The target is a ribulose bisphosphate carboxylase small subunit domain-containing protein from Nostocales.

Target sequence: MLSQGYRIGLEHVDARRFRTGSWASCATVQTQDEKEAIAALSACLSEHNNEYVRLFGIDPSAERRVLETIIQRPES

Starting nanobody, numbered sequentially along the chain: EVQLQASGGGLVQAGGSLRLSCAASGRTSSIHIMAWFRQAPGKEREFVTAIRSSSGSTSYTDSVKGRFTISRDNAKNTVYLEMNSLKPEDTAVYYCATPARNLEALLQYKELFDYWGQGTQVTVSS

Predicted structure:
Amino acid sequence: MLSQGYRIGLEHVDARRFRTGSWASCATVQTQDEKEAIAALSACLSEHNNEYVRLFGIDPSAERRVLETIIQRPES
Amino acid sequence: EVQLQASGGGLVQAGGSLRLSCAASGRTSSIHIMAWFRQAPGKEREFVTAIRSSSGSTSYTDSVKGRFTISRDNAKNTVYLEMNSLKPEDTAVYYCATPARNLEALLQYKELFDYWGQGTQVTVSS
Repeated sequence: MLSQGYRIGLEHVDARRFRTGSWASCATVQTQDEKEAIAALSACLSEHNNEYVRLFGIDPSAERRVLETIIQRPES
Repeated sequence: EVQLQASGGGLVQAGGSLRLSCAASGRTSSIHIMAWFRQAPGKEREFVTAIRSSSGSTSYTDSVKGRFTISRDNAKNTVYLEMNSLKPEDTAVYYCATPARNLEALLQYKELFDYWGQGTQVTVSS
């Protein structure tokens, strides 16, 4: 769950650069407020509406990514 | 540029069945997900079920699993919600919706859906 204390990372990449794994950062969001997290998600998804977008948690104690998931794909 | 039309609601007794339809028009090739949400009086609109057009994969909120079935007729650009074993707590206005983008996850969040049909009322009497 996004509200479980992790910071939230958002990254995007177009279809061409997806093959090389050249993801760029979209935003990092505090997980305190679900409404704020959803707003940041919506903004990133809209700005990069024809790109891959992935979401992940950042464990602050281990400084590692967790729960990485592609949440948007470009139109084929 | 996508228009959705929900229909099929009505009044039924508890234990009854209804089938809702959501017909899509406009730029239907951009529809990757169709979802049903519902709103009971005094409550927020909540996720019910969704279907992905590419895979046919479905998801359901826990309270309707085993009772509701979502399906799609790709030739007609229409999604159906078959509701069986209806309960009074299923009483709500049912809305179909789709995002403007190819959303792969987080389908429970109504804020990520951009196109909404007009609702169709479902009333289940005891």

All structures and binding outcomes here were predicted from models of the interface, not measured.

Carrying E104Q, the binder was predicted to bind far more weakly than the starting design, the first running best. Glu104, in the binder's CDR3, had lain against the target's Ile71, Gln72 and Arg73, with a backbone hydrogen bond to Ile71 and a salt bridge to Arg73. The glutamine variant could not be docked reliably. Glutamine keeps the length but drops the charge, so the attraction to Arg73 probably mattered.

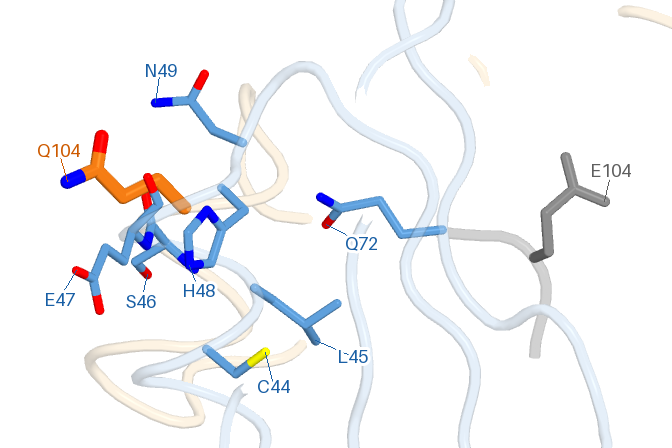
E104Q overlaid on the earlier pose, with the old side chain gray, the new one orange and target residues, including Leu45, Ser46 and Gln72, blue. In every panel, a dashed line is a polar contact in that particular model; only those that persist from model to model count as bonds in the text.

Versus the running best, the A105G+F113Y variant was probably an equally good binder. In CDR3, Ala105 had rested against the target's Ile71, which glycine only grazed, and position 113 made no lasting contact as either residue. The binder's Tyr109 also stopped leaning on the target's Glu34. These losses apparently cost little, but neither mutation was kept.

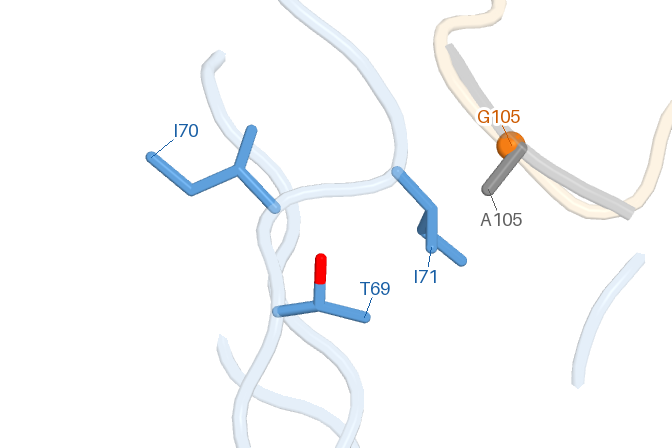
A105G beside the target's Thr69, Ile70 and Ile71.

In terms of predicted binding, L112V was a setback from the running best. Leu112 of CDR3 had covered Ser42 and Leu45 on a target helix, and with valine the complex became uncertain. Valine is shorter and branches closer to the backbone, so it may not have reached that surface. Leucine stayed.

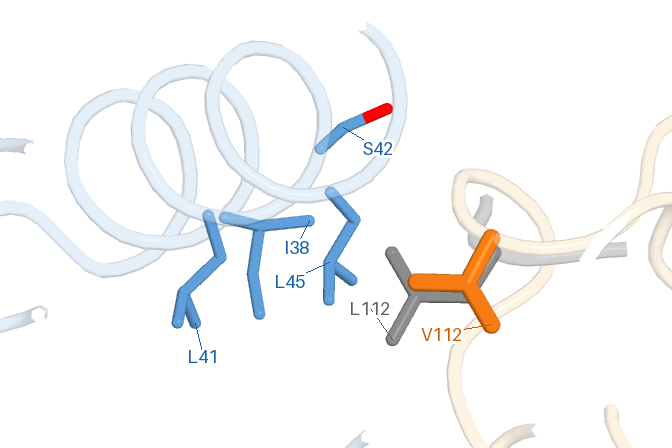
L112V with the target's Ile38, Leu41, Ser42 and Leu45.

With E111L, the binder's modelled binding was severely impaired relative to the running best. Glu111 of CDR3 had lain against the target's Ile38, and the leucine variant found no dependable binding position. The contacts did not explain this, since leucine would seem a natural partner for isoleucine. Glutamate may have helped shape the loop or keep its exposed face hydrated.

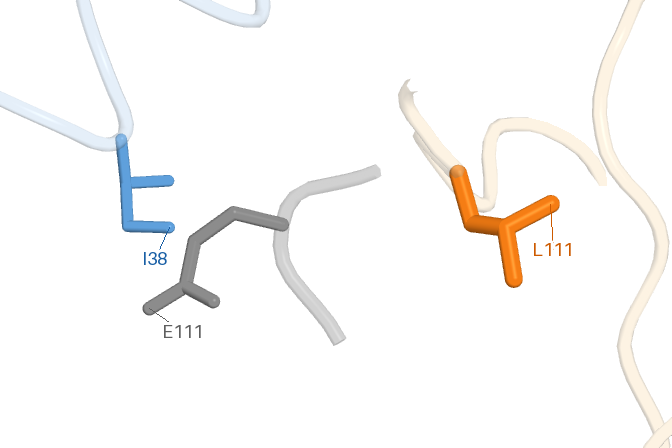
E111L overlaid on the earlier pose, next to the target's Ile38.

Against the running best, the R101K+E104Q variant was probably a much weaker binder. Arg101 of CDR3 had touched the target's Leu45 and Gln72 and hydrogen-bonded to Ser46, while Glu104 had paired with the target's Arg73. No convincing complex emerged for the variant. E104Q had been very damaging alone, so this step said little about lysine at 101.

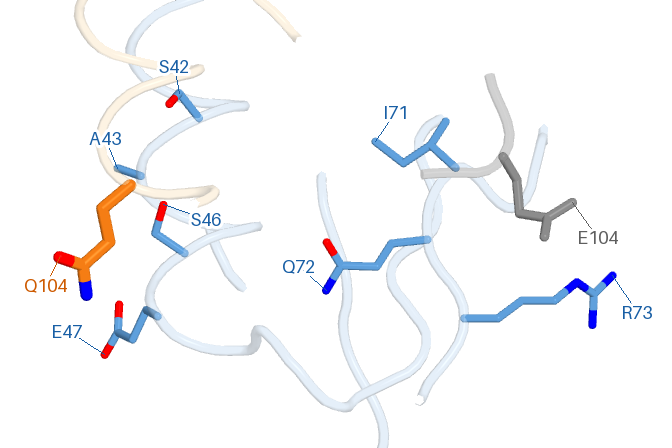
E104Q overlaid on the earlier pose, with target residues including Ile71, Gln72 and Arg73.

For computed binding, S30M+N102H was neither a gain nor a loss relative to the running best, and it was not adopted. Ser30 in CDR1 had brushed the target's Glu75, whereas methionine made no steady contact. In CDR3, His102 preserved both the backbone hydrogen bond and the packing that Asn102 had made with the target's Arg73, though the binder's Leu106 lost touch with the target's Leu41. A bond between backbones can survive a change of side chain, which may explain the tolerance.

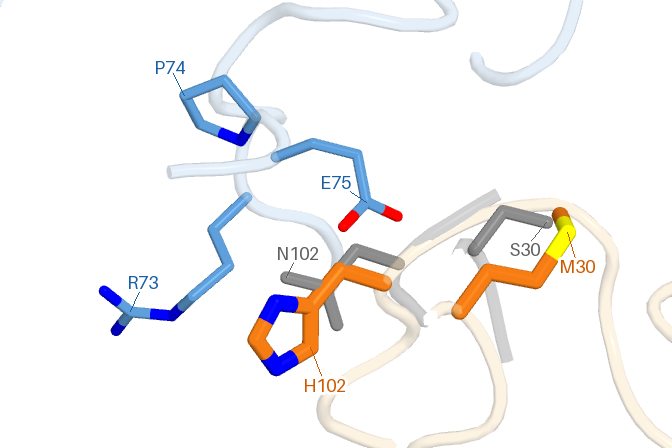
N102H and S30M with the target's Arg73, Pro74 and Glu75.

Carrying S30M+R101N, the binder was expected to bind far less well than the running best, and its position on the target became unclear. Ser30 had been marginal to the interface and its replacement had just been tolerated, so suspicion fell on Asn101, although it was not tested alone. Asparagine is polar and probably too short to reproduce arginine's contacts with the target's Leu45, Ser46 and Gln72.

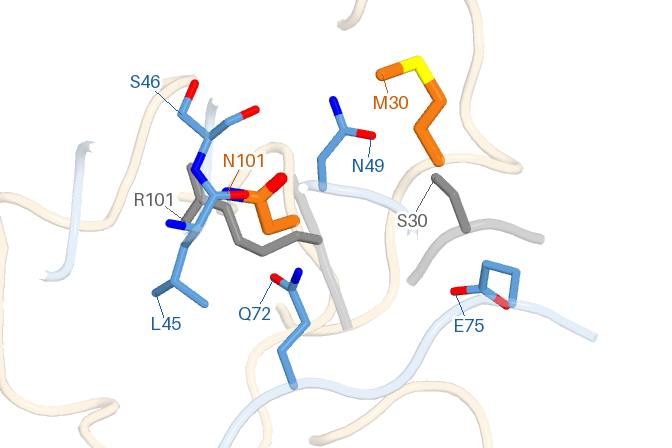
R101N and S30M with the target's Leu45, Ser46, Asn49, Gln72 and Glu75.

Versus the running best, the R101G+L112F variant was predicted to be a far stronger binder, and it became the new running best. Gly101 gave up arginine's contacts and only skimmed the target's Asn49 and Gln72. Phe112 kept leucine's hold on the target's Ser42 and Leu45 and extended it to Ile38 and Leu41.

The rest of CDR3 adjusted as well. The binder's Ala100 met the target's Asn49, Leu103 met Leu45, and Glu111 gained a backbone hydrogen bond to Ser42. In exchange, the binder's Asn102, Glu104 and Leu106 lost their packing against Arg73, Ile71 and Leu41, respectively. Plausibly the aromatic ring covered the helix's hydrophobic face more fully while glycine let the loop settle, but their contributions could not be separated.

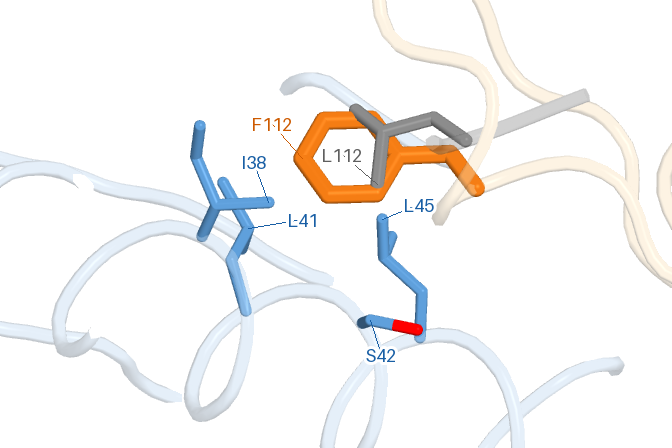
L112F with the target's Ile38, Leu41, Ser42 and Leu45.

In terms of modelled binding, Y109W was a large decline from the running best. Tyr109 in CDR3 had rested against the target's Ile38, and the tryptophan variant had no well-defined placement. Both residues are aromatic, so the bulkier indole or the missing hydroxyl may have been responsible. Tyrosine was retained.

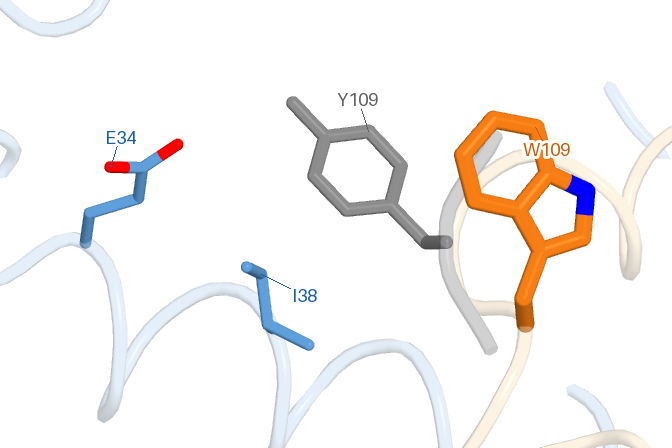
Y109W overlaid on the earlier pose, with the target's Glu34 and Ile38.

With N102R, the binder was improved in predicted binding over the running best, and the mutation was carried forward. Asn102 had been holding the target's Arg73 only through a backbone hydrogen bond. Arg102 kept that bond and added packing against Arg73, while the binder's Glu104 gained contact with the target's Ile71 and Gln72. Arginines can lie alongside each other despite their like charges, and the longer side chain may have steadied the loop against the end of this target strand.

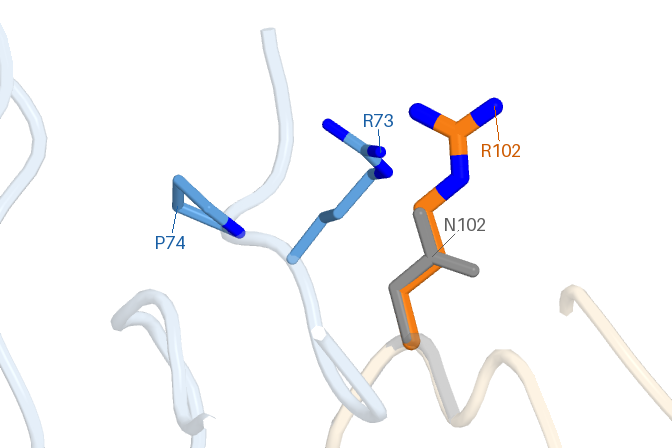
N102R beside the target's Arg73 and Pro74.

Compared with the running best, the G101E variant was probably a much weaker binder. Gly101 had sat lightly by the target's Asn49 and Gln72, and with glutamate the binder could not be placed with confidence. Arginine had fitted here in the starting design, so size alone was a doubtful explanation. The negative charge may have been unwelcome, or the rearranged loop may have come to depend on glycine.

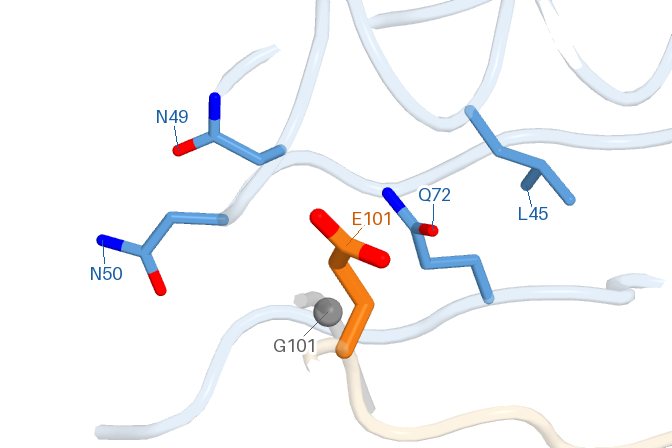
G101E with the target's Leu45, Asn49, Asn50 and Gln72.

For expected binding, F113Y was a major loss relative to the running best. Neither residue at 113 touched the target steadily, yet the binder shifted. Its Arg102 and Glu104 lost their backbone hydrogen bonds to the target's Arg73 and Ile71, and Glu104 also lost its packing there with Ile71. New hydrogen bonds from Arg102 to the target's Asn49 and Gln72, and a contact from Ala100 to Ser46, evidently did not compensate. The same mutation had been tolerated alongside A105G in the starting design, so any role for Phe113 in supporting the loop seemed to depend on context.

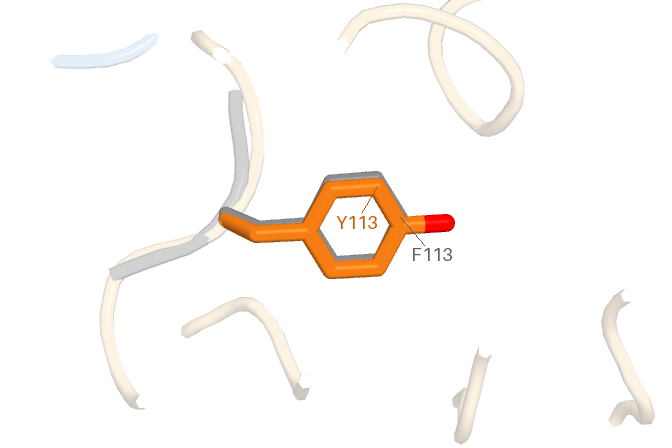
F113Y with the old binder overlaid on the new pose and no target residue near enough to be drawn.

Carrying A105G, the binder was essentially unchanged in computed binding relative to the running best. Ala105 by now only grazed the target's Ile71, and glycine did the same. The methyl group seemed to contribute little, in agreement with the earlier paired test, and alanine remained.

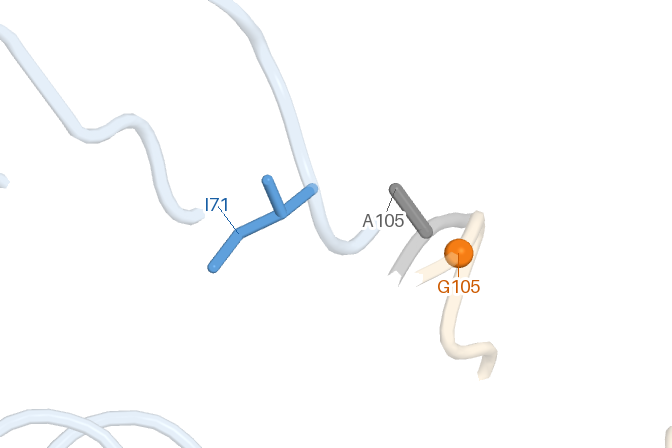
A105G next to the target's Ile71.

Versus the running best, the Y109N+F112V variant was probably a far poorer binder, and no reliable complex was obtained. Tyr109 had contacted the target's Ile38, and Phe112 had spanned Ile38, Leu41, Ser42 and Leu45. Replacing both rings with small side chains likely uncovered much of this hydrophobic patch. Valine at 112 had hurt before, but asparagine's share of the loss was unknown.

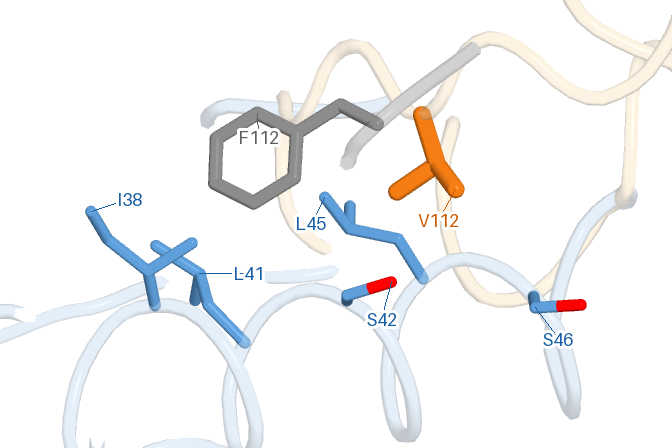
F112V overlaid on the earlier pose, with the target's Ile38, Leu41, Ser42, Leu45 and Ser46.

In terms of predicted binding, E104D+F112Y fell far behind the running best, leaving the binding arrangement unresolved. Aspartate kept the charge but shortened the side chain that had lain along the target's Ile71, Gln72 and Arg73. Tyrosine added a hydroxyl to the ring that had sat against the target's Leu41 and Leu45, where a polar group could be costly to bury. Either mutation, or both, could have been responsible.

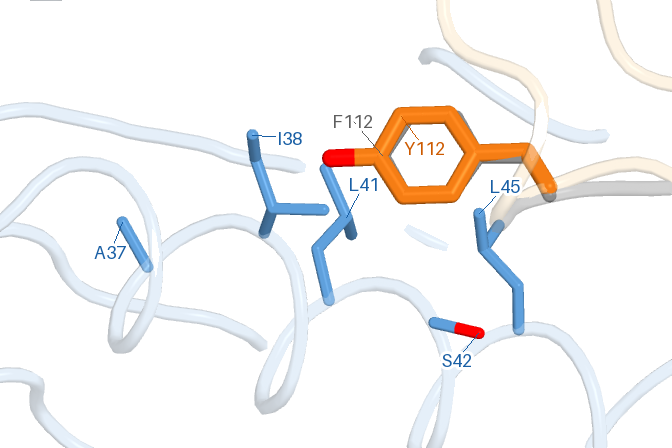
F112Y with the target's Ala37, Ile38, Leu41, Ser42 and Leu45.

With H32R+Y109M, the binder was greatly impaired in modelled binding relative to the running best, and its docking was uncertain. His32 in CDR1 had touched and hydrogen-bonded to the target's Glu75, and Tyr109 had met Ile38. Arginine could in principle pair with glutamate, but its reach differs from histidine's, and methionine lacks tyrosine's flat ring. The two effects were not separated.

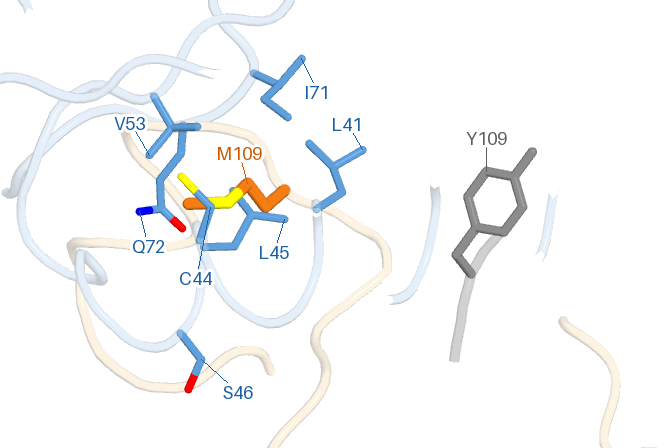
Y109M overlaid on the earlier pose, with target residues including Leu41, Leu45, Ile71 and Gln72.

Against the running best, the S53L variant was probably an equally good binder. Position 53 in CDR2 made no persistent target contact as serine or leucine, so the added hydrophobic surface presumably had nothing to bury against. Serine was kept.

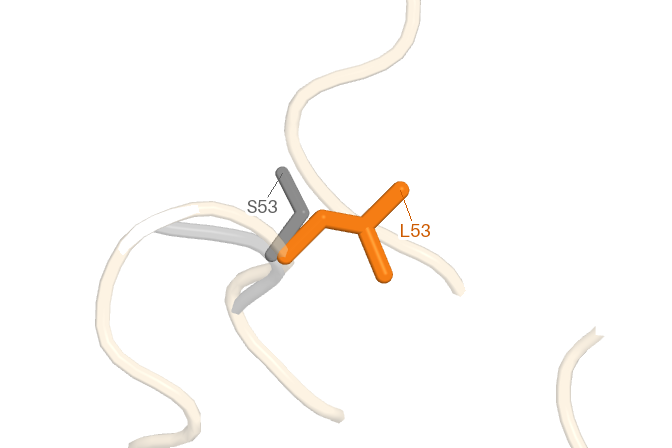
S53L, with no target residue close enough to be drawn.

For computed binding, G101D was a large setback from the running best. Where glycine had just brushed the target's Asn49 and Gln72, aspartate left the binder without a credible placement. This matched the glutamate result and suggested that, in this loop, an acidic side chain at 101 was unsuitable at either length.

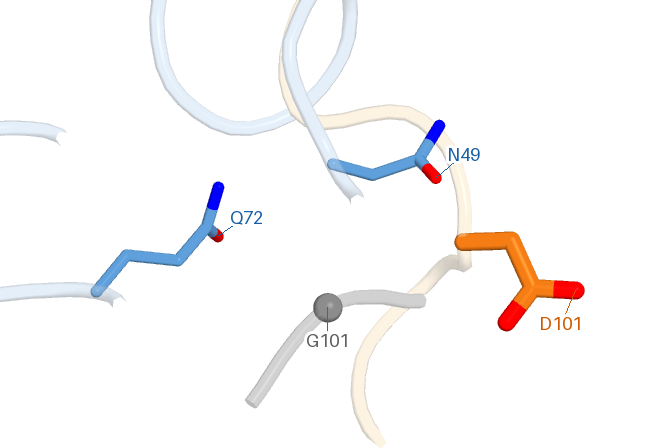
G101D overlaid on the earlier pose, with the target's Asn49 and Gln72.

The best design overall carried R101G+N102R+L112F. It was predicted to bind far better than the start, although confidence in its interface was only moderate.

Final sequence: EVQLQASGGGLVQAGGSLRLSCAASGRTSSIHIMAWFRQAPGKEREFVTAIRSSSGSTSYTDSVKGRFTISRDNAKNTVYLEMNSLKPEDTAVYYCATPAGRLEALLQYKEFFDYWGQGTQVTVSS

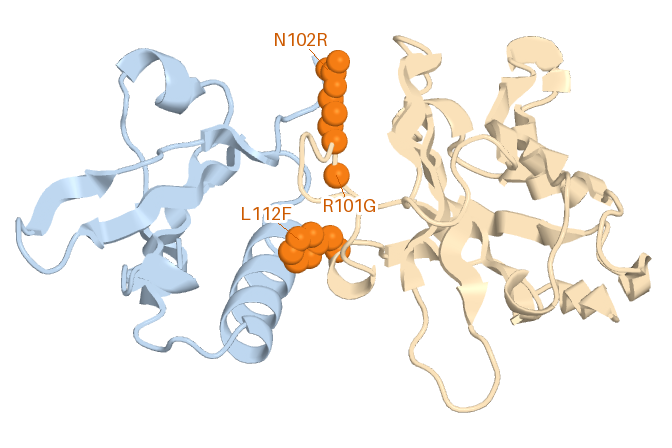
The whole final complex, with the target pale blue, the binder pale orange and the side chains that differ from the start as orange spheres.

The predictions favored a CDR3 that gripped two neighboring surfaces of the target. The helical face of Ile38, Leu41, Ser42 and Leu45 suited broad hydrophobic cover, supplied by the binder's Phe112 with Leu103 and Tyr109 alongside. Glu111 also met Ile38 and made a backbone hydrogen bond to Ser42. The target's Ile71 to Arg73 stretch suited backbone pairing reinforced by long side chains, namely the binder's Arg102 and Glu104, with Leu106 against Ile71. Glutamate at 104 was preferred to glutamine in the starting design, though its salt bridge was not a steady feature of the final one. At the edges, the binder's Ala100 met Asn49 and His32 hydrogen-bonded to Glu75.

The models favored glycine at 101 together with phenylalanine at 112. They disfavored acidic residues at 101, valine at 112, tryptophan at 109, leucine at 111 and, in the improved loop, tyrosine at 113, even though that position lay off the interface. The mutations tried at binder positions 30, 53 and 105 appeared to offer no gain.